# Designing a nanobody against an HPr family protein

The target is an HPr family phosphocarrier protein from Myxococcia.

Target sequence: MTEEDPEPPNRNASDCQQVFSVGWVRGLHLRPVKQIVQIAKSFQSKITLIKDGKEANGKSPMSILMLESPAHTEILVRASGEDAEAAVLAVGAIIEARK

Starting nanobody: QVQLQESGGGLVQAGGSLRLSCAGSGRVVSNPFAAWFRQAPGKEREFVSSIMKIKWKQVYRDSVKGRFTIARDNAANAVYLQMNSLKPEDTAVYYCAAYTFMYLWLYWGQGTQVTVSS

Predicted starting complex, target first:
Amino acid sequence: MTEEDPEPPNRNASDCQQVFSVGWVRGLHLRPVKQIVQIAKSFQSKITLIKDGKEANGKSPMSILMLESPAHTEILVRASGEDAEAAVLAVGAIIEARK
Amino acid sequence: QVQLQESGGGLVQAGGSLRLSCAGSGRVVSNPFAAWFRQAPGKEREFVSSIMKIKWKQVYRDSVKGRFTIARDNAANAVYLQMNSLKPEDTAVYYCAAYTFMYLWLYWGQGTQVTVSS
Repeated sequence: MTEEDPEPPNRNASDCQQVFSVGWVRGLHLRPVKQIVQIAKSFQSKITLIKDGKEANGKSPMSILMLESPAHTEILVRASGEDAEAAVLAVGAIIEARK
Repeated sequence: QVQLQESGGGLVQAGGSLRLSCAGSGRVVSNPFAAWFRQAPGKEREFVSSIMKIKWKQVYRDSVKGRFTIARDNAANAVYLQMNSLKPEDTAVYYCAAYTFMYLWLYWGQGTQVTVSS
């Protein structure tokens, strides 16, 4: 069963993605969203947050708010660019904050 | 208001070393994230290195891997960038940035000049 589809290889520093669980008690409301956008804008990479196939621009507060992500929601953070790994980890740290 | 202070920049010959420091007011320089960025004249600011509090994960721009090391000193509430084997293309103003759960915002230092002569 495990041999039917090879998993796509993980990306180098130009592509990176990781799943994070929303730690904020009230979900990704405006406060964590502003912080995500502030930190995402510091990176050159394109950053996308994905919930259940729905995509948001990680540098757009309205785009992220539209995901409607309550506590414990799993968010896939994907980035592409020379600083992608650092961007994914920094954004993920905010998502997982326990506030 | 949080203030980050970079130090340790200067003029150095190619192949030389410098150690940059970033210290913050308060005890929050790398909780959960601190990083170094740099900007050369006429170029966009670019990521150099970061350190995350969780598992002390360190990330480096490819062009500095093996030459630069980021480290945190909890007792000093500071983050360092050890820069070895410096090249002229490393010439830039180096900025420290820190995101802290205490203040819920990304803060930047004023920058320190690093100049590498051939």

The site is largely helical. One stretch of the target presents Gln35, Gln38, Ile39 and Ser42, with Phe43 in the adjoining loop. Another runs from Glu85 through Ala86, Leu89, Ala90 and Ala93 to Ile94, with Trp24, Ala97 and Lys99 in nearby loops. The nanobody meets this surface with all three CDRs and several framework residues.

All structures here are computed models, and every binding outcome is a prediction drawn from them, not a measurement. Residues are numbered sequentially along each chain, not by an antibody scheme. Each trial mutates the incumbent, the best nanobody so far, and is compared with it.

## CDR3 and the target's Gln35 to Ile39

What does W105L do in CDR3?

Result: It is predicted to impair binding, so the starting design remains the incumbent. The binder's Trp105 rests against the target's Gln38, whereas leucine only grazes Gln35 and Gln38. The binder's Tyr99 also loses its hold on target Gln35, and Pro32 leaves target Ala93. Leucine may offer too little surface to replace the broad indole ring.

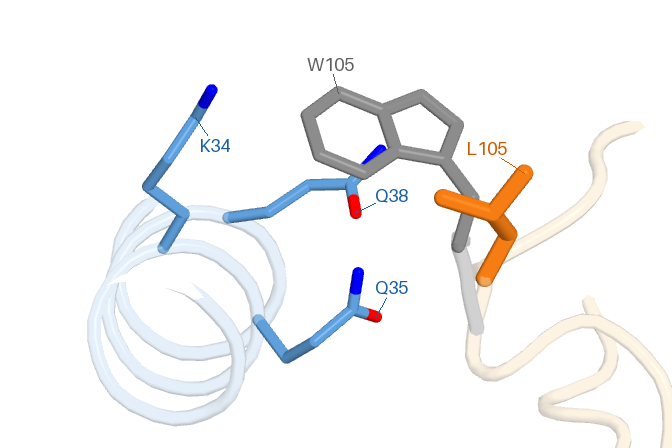
W105L beside target Lys34, Gln35 and Gln38, with the old side chain in gray, the new one in orange and target residues in blue. Dashes in these pictures mark polar contacts in a single prediction; the text goes by what most predictions agree on, which may be fewer bonds.

How does Y99I fare in the same loop?

Result: Binding is predicted to improve, and the mutation is carried forward. The binder's Tyr99 hydrogen-bonds to target Gln35 and lies against Ile39 and Ile94. Isoleucine gives up Gln35 but keeps both nonpolar partners. The loop readjusts: binder Phe101 and Tyr103 gain backbone hydrogen bonds to target Lys99 and Gln35, respectively, while binder Leu104 trades Gln35 for Trp24. Although Pro32 and Phe101 each lose an alanine contact on the target, a compact hydrophobic residue seems to seat CDR3 better.

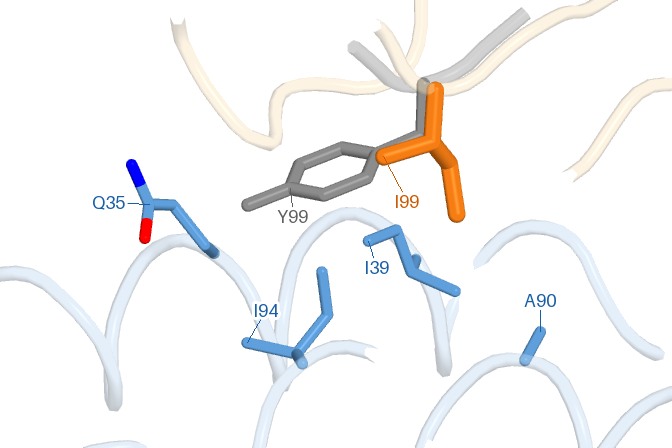
Y99I with target Gln35, Ile39, Ala90 and Ile94.

## The CDR loops across the helical face

What happens with F33A in CDR1?

Result: This is predicted to impair binding severely. The binder's Phe33 contacts target Phe43 and Ala90. Alanine merely brushes Leu89, and the nanobody adopts a different pose. Removing the ring probably leaves a hydrophobic gap that destabilizes the original arrangement.

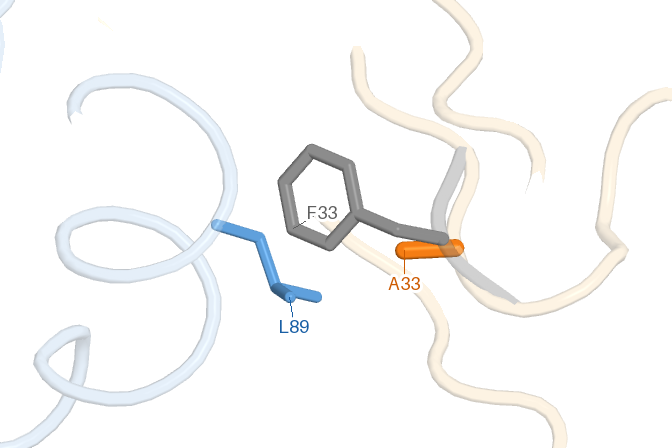
F33A near target Leu89, with the old binder laid onto the new pose.

Does M102L in CDR3 change anything?

Result: Predicted binding is essentially unchanged, and methionine stays. The binder's Met102 hardly reaches target Lys99, while Leu102 forms a backbone hydrogen bond to it. That bond brings no clear benefit, suggesting a peripheral position where either side chain serves.

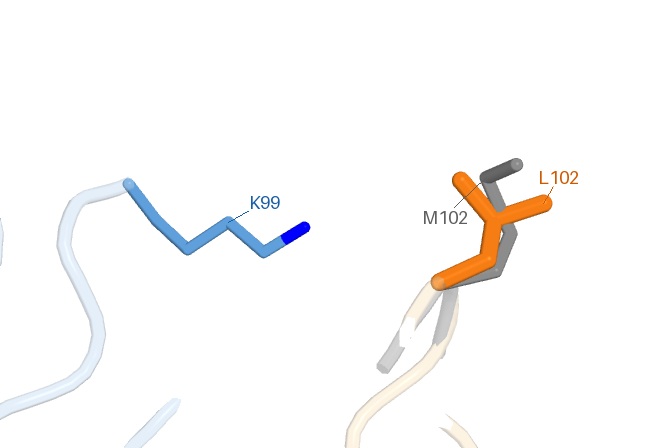
M102L beside target Lys99.

What is the effect of V59N in CDR2?

Result: The mutation is predicted to impair binding greatly. The binder's Val59 sits against target Glu85 and Ala86. Asparagine keeps both contacts and adds a hydrogen bond to Glu85, so the contacts alone do not explain the loss. Possibly, stripping water from a polar amide beside Ala86 costs more than the bond returns.

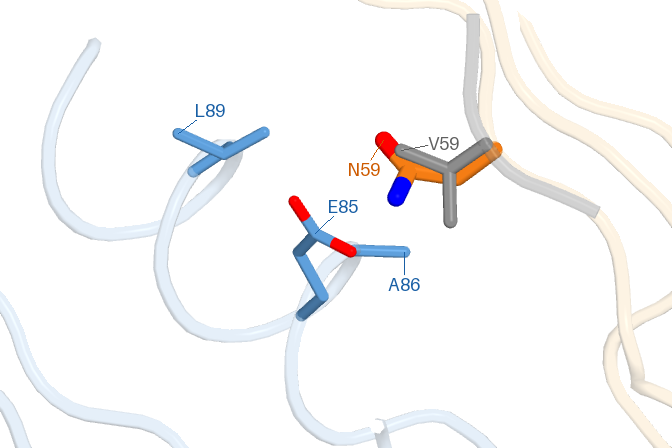
V59N with target Glu85, Ala86 and Leu89.

How does the interface respond to L106V in CDR3?

Result: A large impairment of binding is predicted. The binder's Leu106 touches target Ile39 and makes a backbone hydrogen bond to Gln38. Valine touches both residues but loses the bond. Next door, binder Trp105 lets go of Gln35 and Gln38, and Leu104 exchanges target Lys99 for Gln35. Valine branches close to the backbone, which may distort this stretch of the loop.

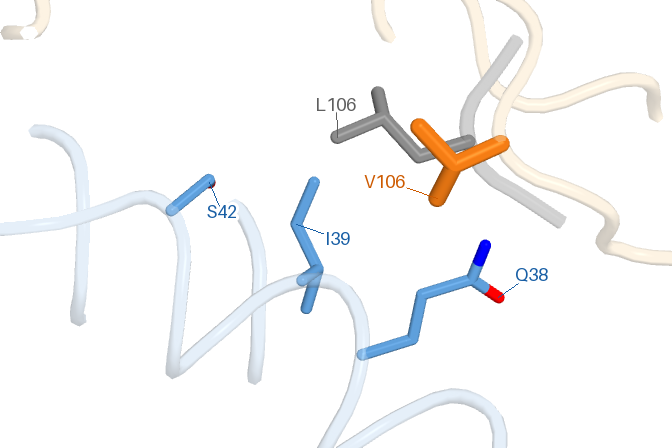
L106V with target Gln38, Ile39 and Ser42.

What about F33M in CDR1?

Result: It is predicted to improve binding and joins Y99I in the incumbent. Methionine keeps the old phenylalanine's contact with target Ala90 but not with Phe43. Binder Phe101 also loses its bond to target Lys99, and Leu106 its contact with Ile39, so the contacts do not account for the gain. Together with the alanine variant, this suggests that position 33 needs hydrophobic bulk, and that a flexible chain may fit better than a rigid ring.

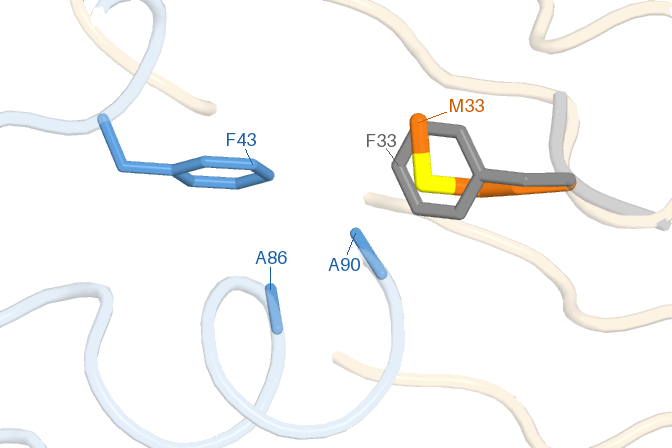
F33M with target Phe43, Ala86 and Ala90.

## CDR3 and CDR2 along the two helices

What does L106Y bring to CDR3?

Result: It is predicted to impair binding sharply. Tyrosine reaches target Ile39 and hydrogen-bonds to Ser42, but leucine's backbone bond to Gln38 is gone. Binder Tyr103 and Trp105 lose target Gln35, and Ile99 loses Ala90. New framework contacts, from Arg61 to target Gln44 and from Asp62 to Glu82, do not compensate. The larger ring may push CDR3 out of place.

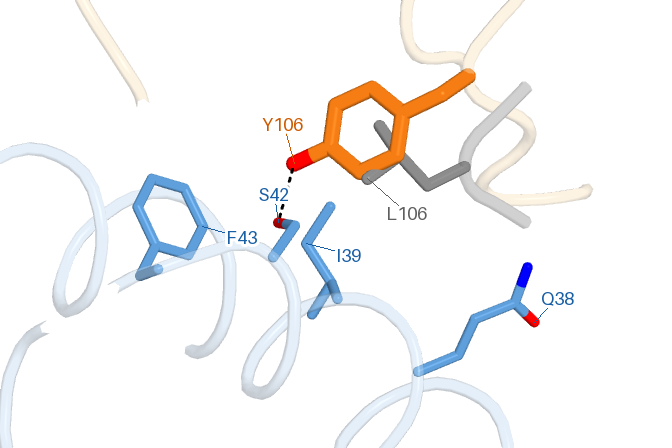
L106Y with target Gln38, Ile39, Ser42 and Phe43.

How does the neighboring mutation W105Q fare?

Result: Here the prediction is strongly impaired binding. The binder's Trp105 lies against target Gln35 and Gln38, which glutamine only skims. Binder Phe101 regains its backbone bond to target Lys99, but Ile99 leaves Ala90. Even against polar partners, a broad ring appears more useful than a flexible amide.

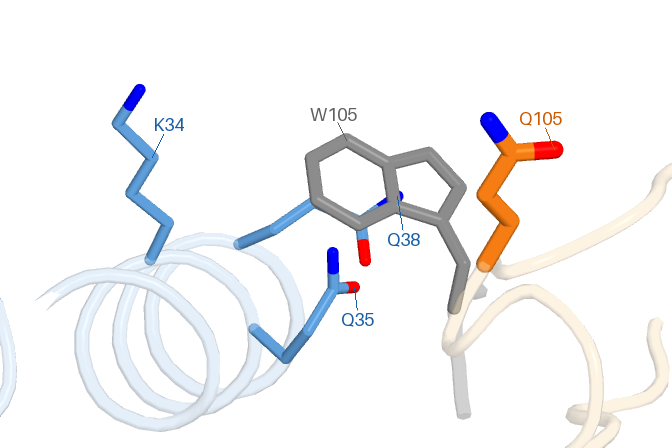
W105Q with target Lys34, Gln35 and Gln38.

What follows from S50N in CDR2?

Result: No appreciable change in binding is predicted, so serine is retained. The binder's Ser50 scarcely meets target Ala86. The longer asparagine makes fuller contact with it, while binder Ile99 loses target Ala90. There seems to be room here, but filling it with an amide earns nothing overall.

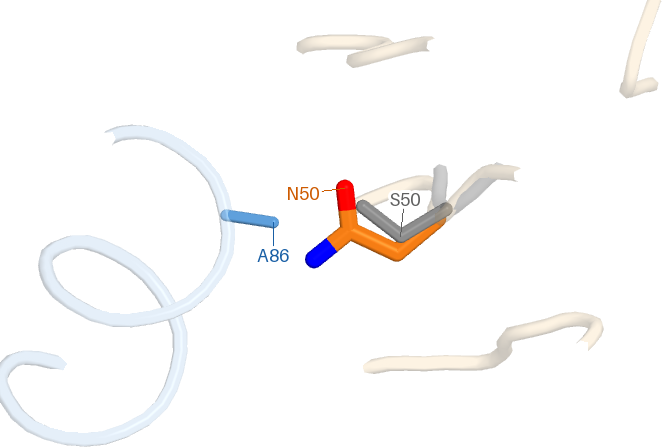
S50N beside target Ala86.

What does I99V do in CDR3?

Result: Valine is predicted to impair binding, and isoleucine stays. In this comparison the binder's Ile99 touches target Ile39 and Ala90, while valine, one carbon smaller, reaches only Ile39. Since isoleucine also outperforms tyrosine, the position seems to favor an aliphatic residue just long enough to span the two helices.

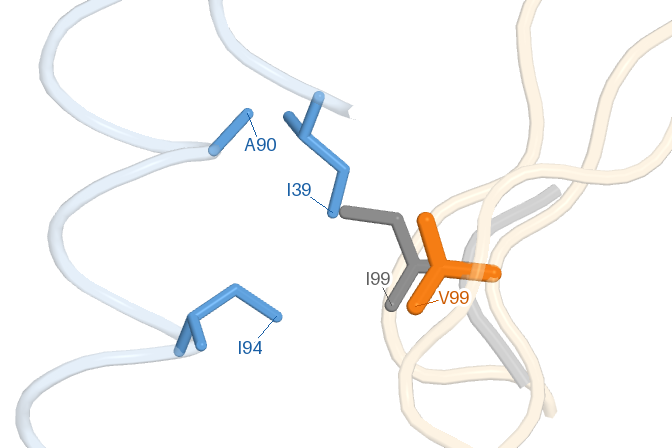
I99V with target Ile39, Ala90 and Ile94.

What is the outcome of V59Y in CDR2?

Result: It is predicted to impair binding drastically. The binder's Val59 fits against target Glu85 and Ala86, but the tyrosine variant yields no reliable placement, so its contacts cannot be described. Crowding is a plausible cause. With the asparagine result, this points to a preference for a small nonpolar side chain.

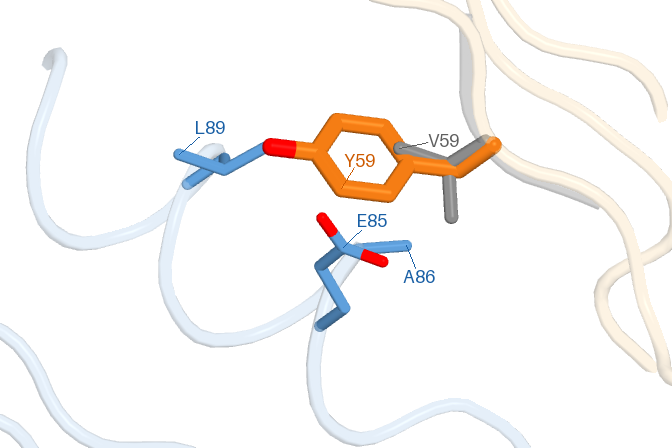
V59Y with target Glu85, Ala86 and Leu89, the variant laid onto the earlier design's pose.

## CDR3 between the target's Trp24 and Gln38

How does L106V behave now that the incumbent carries Met33?

Result: Once again it is predicted to impair binding heavily. Leucine's backbone bond to target Gln38 disappears, valine finds no consistent partner, and the pose shifts. Binder Ile99 loses target Ile39 and Ala90, and Phe37 loses Phe43, while framework residues gain contacts with target Gln44 and Glu82. Every substitution at 106 loses the Gln38 bond, suggesting that leucine's shape helps position the backbone.

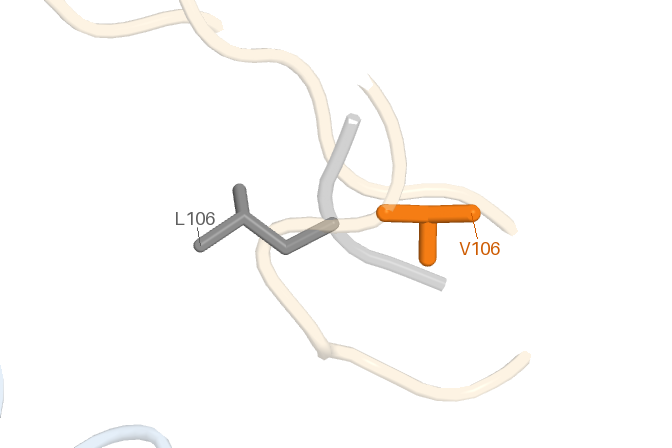
L106V with the old binder laid onto the new pose and no target residue close enough to be drawn.

What happens with L104I?

Result: Binding is predicted to be badly impaired. The binder's Leu104 nestles among target Trp24, Ile94, Ala97 and Lys99, whereas isoleucine holds no lasting contact. Binder Ile99 and Trp105 each lose a partner, and Leu106 loses its bond to target Gln38, although Asp62 gains contact with Glu82. These isomers have the same size, so the position of the branch probably decides the fit.

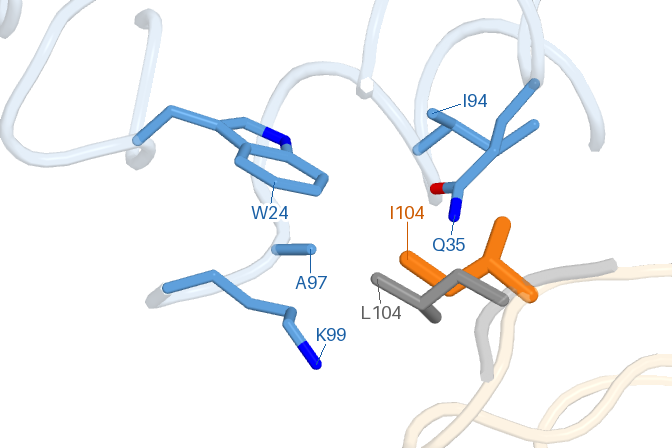
L104I with target Trp24, Gln35, Ile94, Ala97 and Lys99.

And what of L104A?

Result: This too is predicted to impair binding greatly. Alanine abandons leucine's partners and only brushes target Gln38 and Ile39 as the pose shifts. Binder Phe37, Ile99 and Tyr103 lose contacts, while Arg61 and Asp62 engage target Gln44 and Glu82. A methyl group appears too short to anchor the loop near target Trp24.

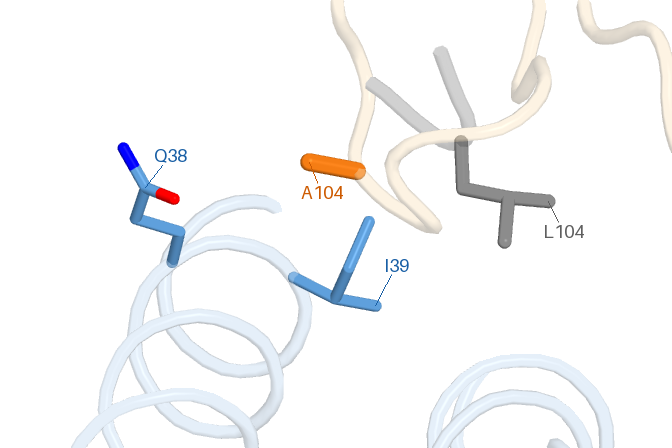
L104A near target Gln38 and Ile39, with the old binder laid onto the new pose.

What does W105F do?

Result: The models predict a severe impairment of binding. Tryptophan's contacts with target Gln35 and Gln38 vanish, and in a different pose phenylalanine just grazes target Lys99. An aromatic ring alone seems insufficient. With leucine and glutamine also falling short, the size and shape of the indole probably matter.

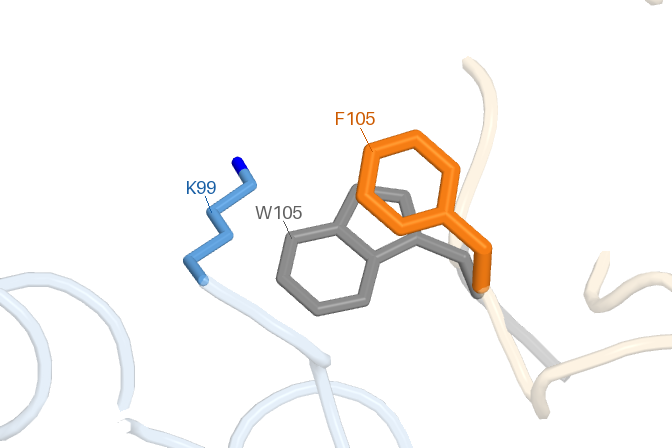
W105F near target Lys99, with the old binder laid onto the new pose.

How does Y103T fare?

Result: Threonine is predicted to improve binding and enters the incumbent. The binder's residue 103 makes a backbone hydrogen bond to target Gln35 both before and after, so the contacts leave the gain unexplained. The tyrosine ring appears dispensable, and threonine may favor the loop's bound shape.

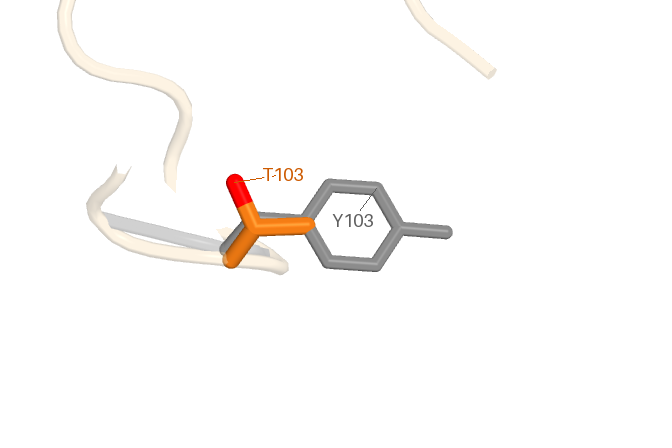
Y103T, with no target residue close enough to be drawn.

What is the effect of L104G?

Result: It is predicted to impair binding profoundly, leaving the incumbent in place. Leucine's fit against target Trp24, Ile94, Ala97 and Lys99 gives way to faint contact with Ala93, Ile94 and Ala97 in a different pose. Glycine removes the side chain and likely loosens the loop. With isoleucine and alanine also disfavored, both reach and shape seem to count.

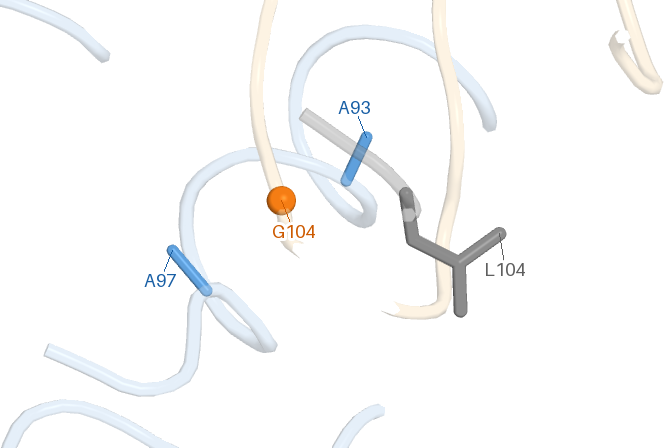
L104G near target Ala93 and Ala97, with the old binder laid onto the new pose.

## The interface as a whole

The best design combines F33M, Y99I and Y103T. It is predicted to bind far better than the starting nanobody, and its interface is modeled with confidence.

Final nanobody: QVQLQESGGGLVQAGGSLRLSCAGSGRVVSNPMAAWFRQAPGKEREFVSSIMKIKWKQVYRDSVKGRFTIARDNAANAVYLQMNSLKPEDTAVYYCAAITFMTLWLYWGQGTQVTVSS

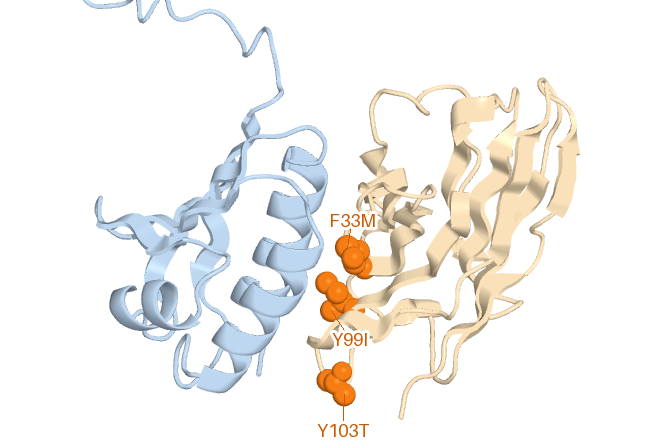
The final complex, with the target in pale blue, the binder in pale orange and the side chains that differ from the start as orange spheres.

The predictions favor closely fitted hydrophobic side chains. On the binder, these are isoleucine at 99 against target Ile39 and Ile94, methionine at 33 over Ala90, and a small valine at 59 against Glu85 and Ala86. CDR3 does best with Leu104 in the patch around target Trp24, Trp105 along Lys34, Gln35 and Gln38, and Leu106 beside Ile39. Backbone hydrogen bonds from binder Thr103 and Leu106 reach target Gln35 and Gln38. Binder positions 50 and 102 tolerate the one alternative tried at each.

Other contacts are present in both the starting and final models but go untested. Binder Phe37, Phe47 and Trp108 cover the region around target Ser42 and Phe43, Met52 meets Leu89, and Arg45 makes a backbone hydrogen bond to Gln44. Binder Lys57 and Arg61 form salt bridges with target Glu85 and Glu82, respectively.

The predictions argue against cutting binder positions 33 or 104 down to a tiny residue, shortening Ile99, putting a polar or bulky side chain at 59, or making even conservative swaps at 104 to 106. Against this target, they favor a good fit over an extra hydrogen bond.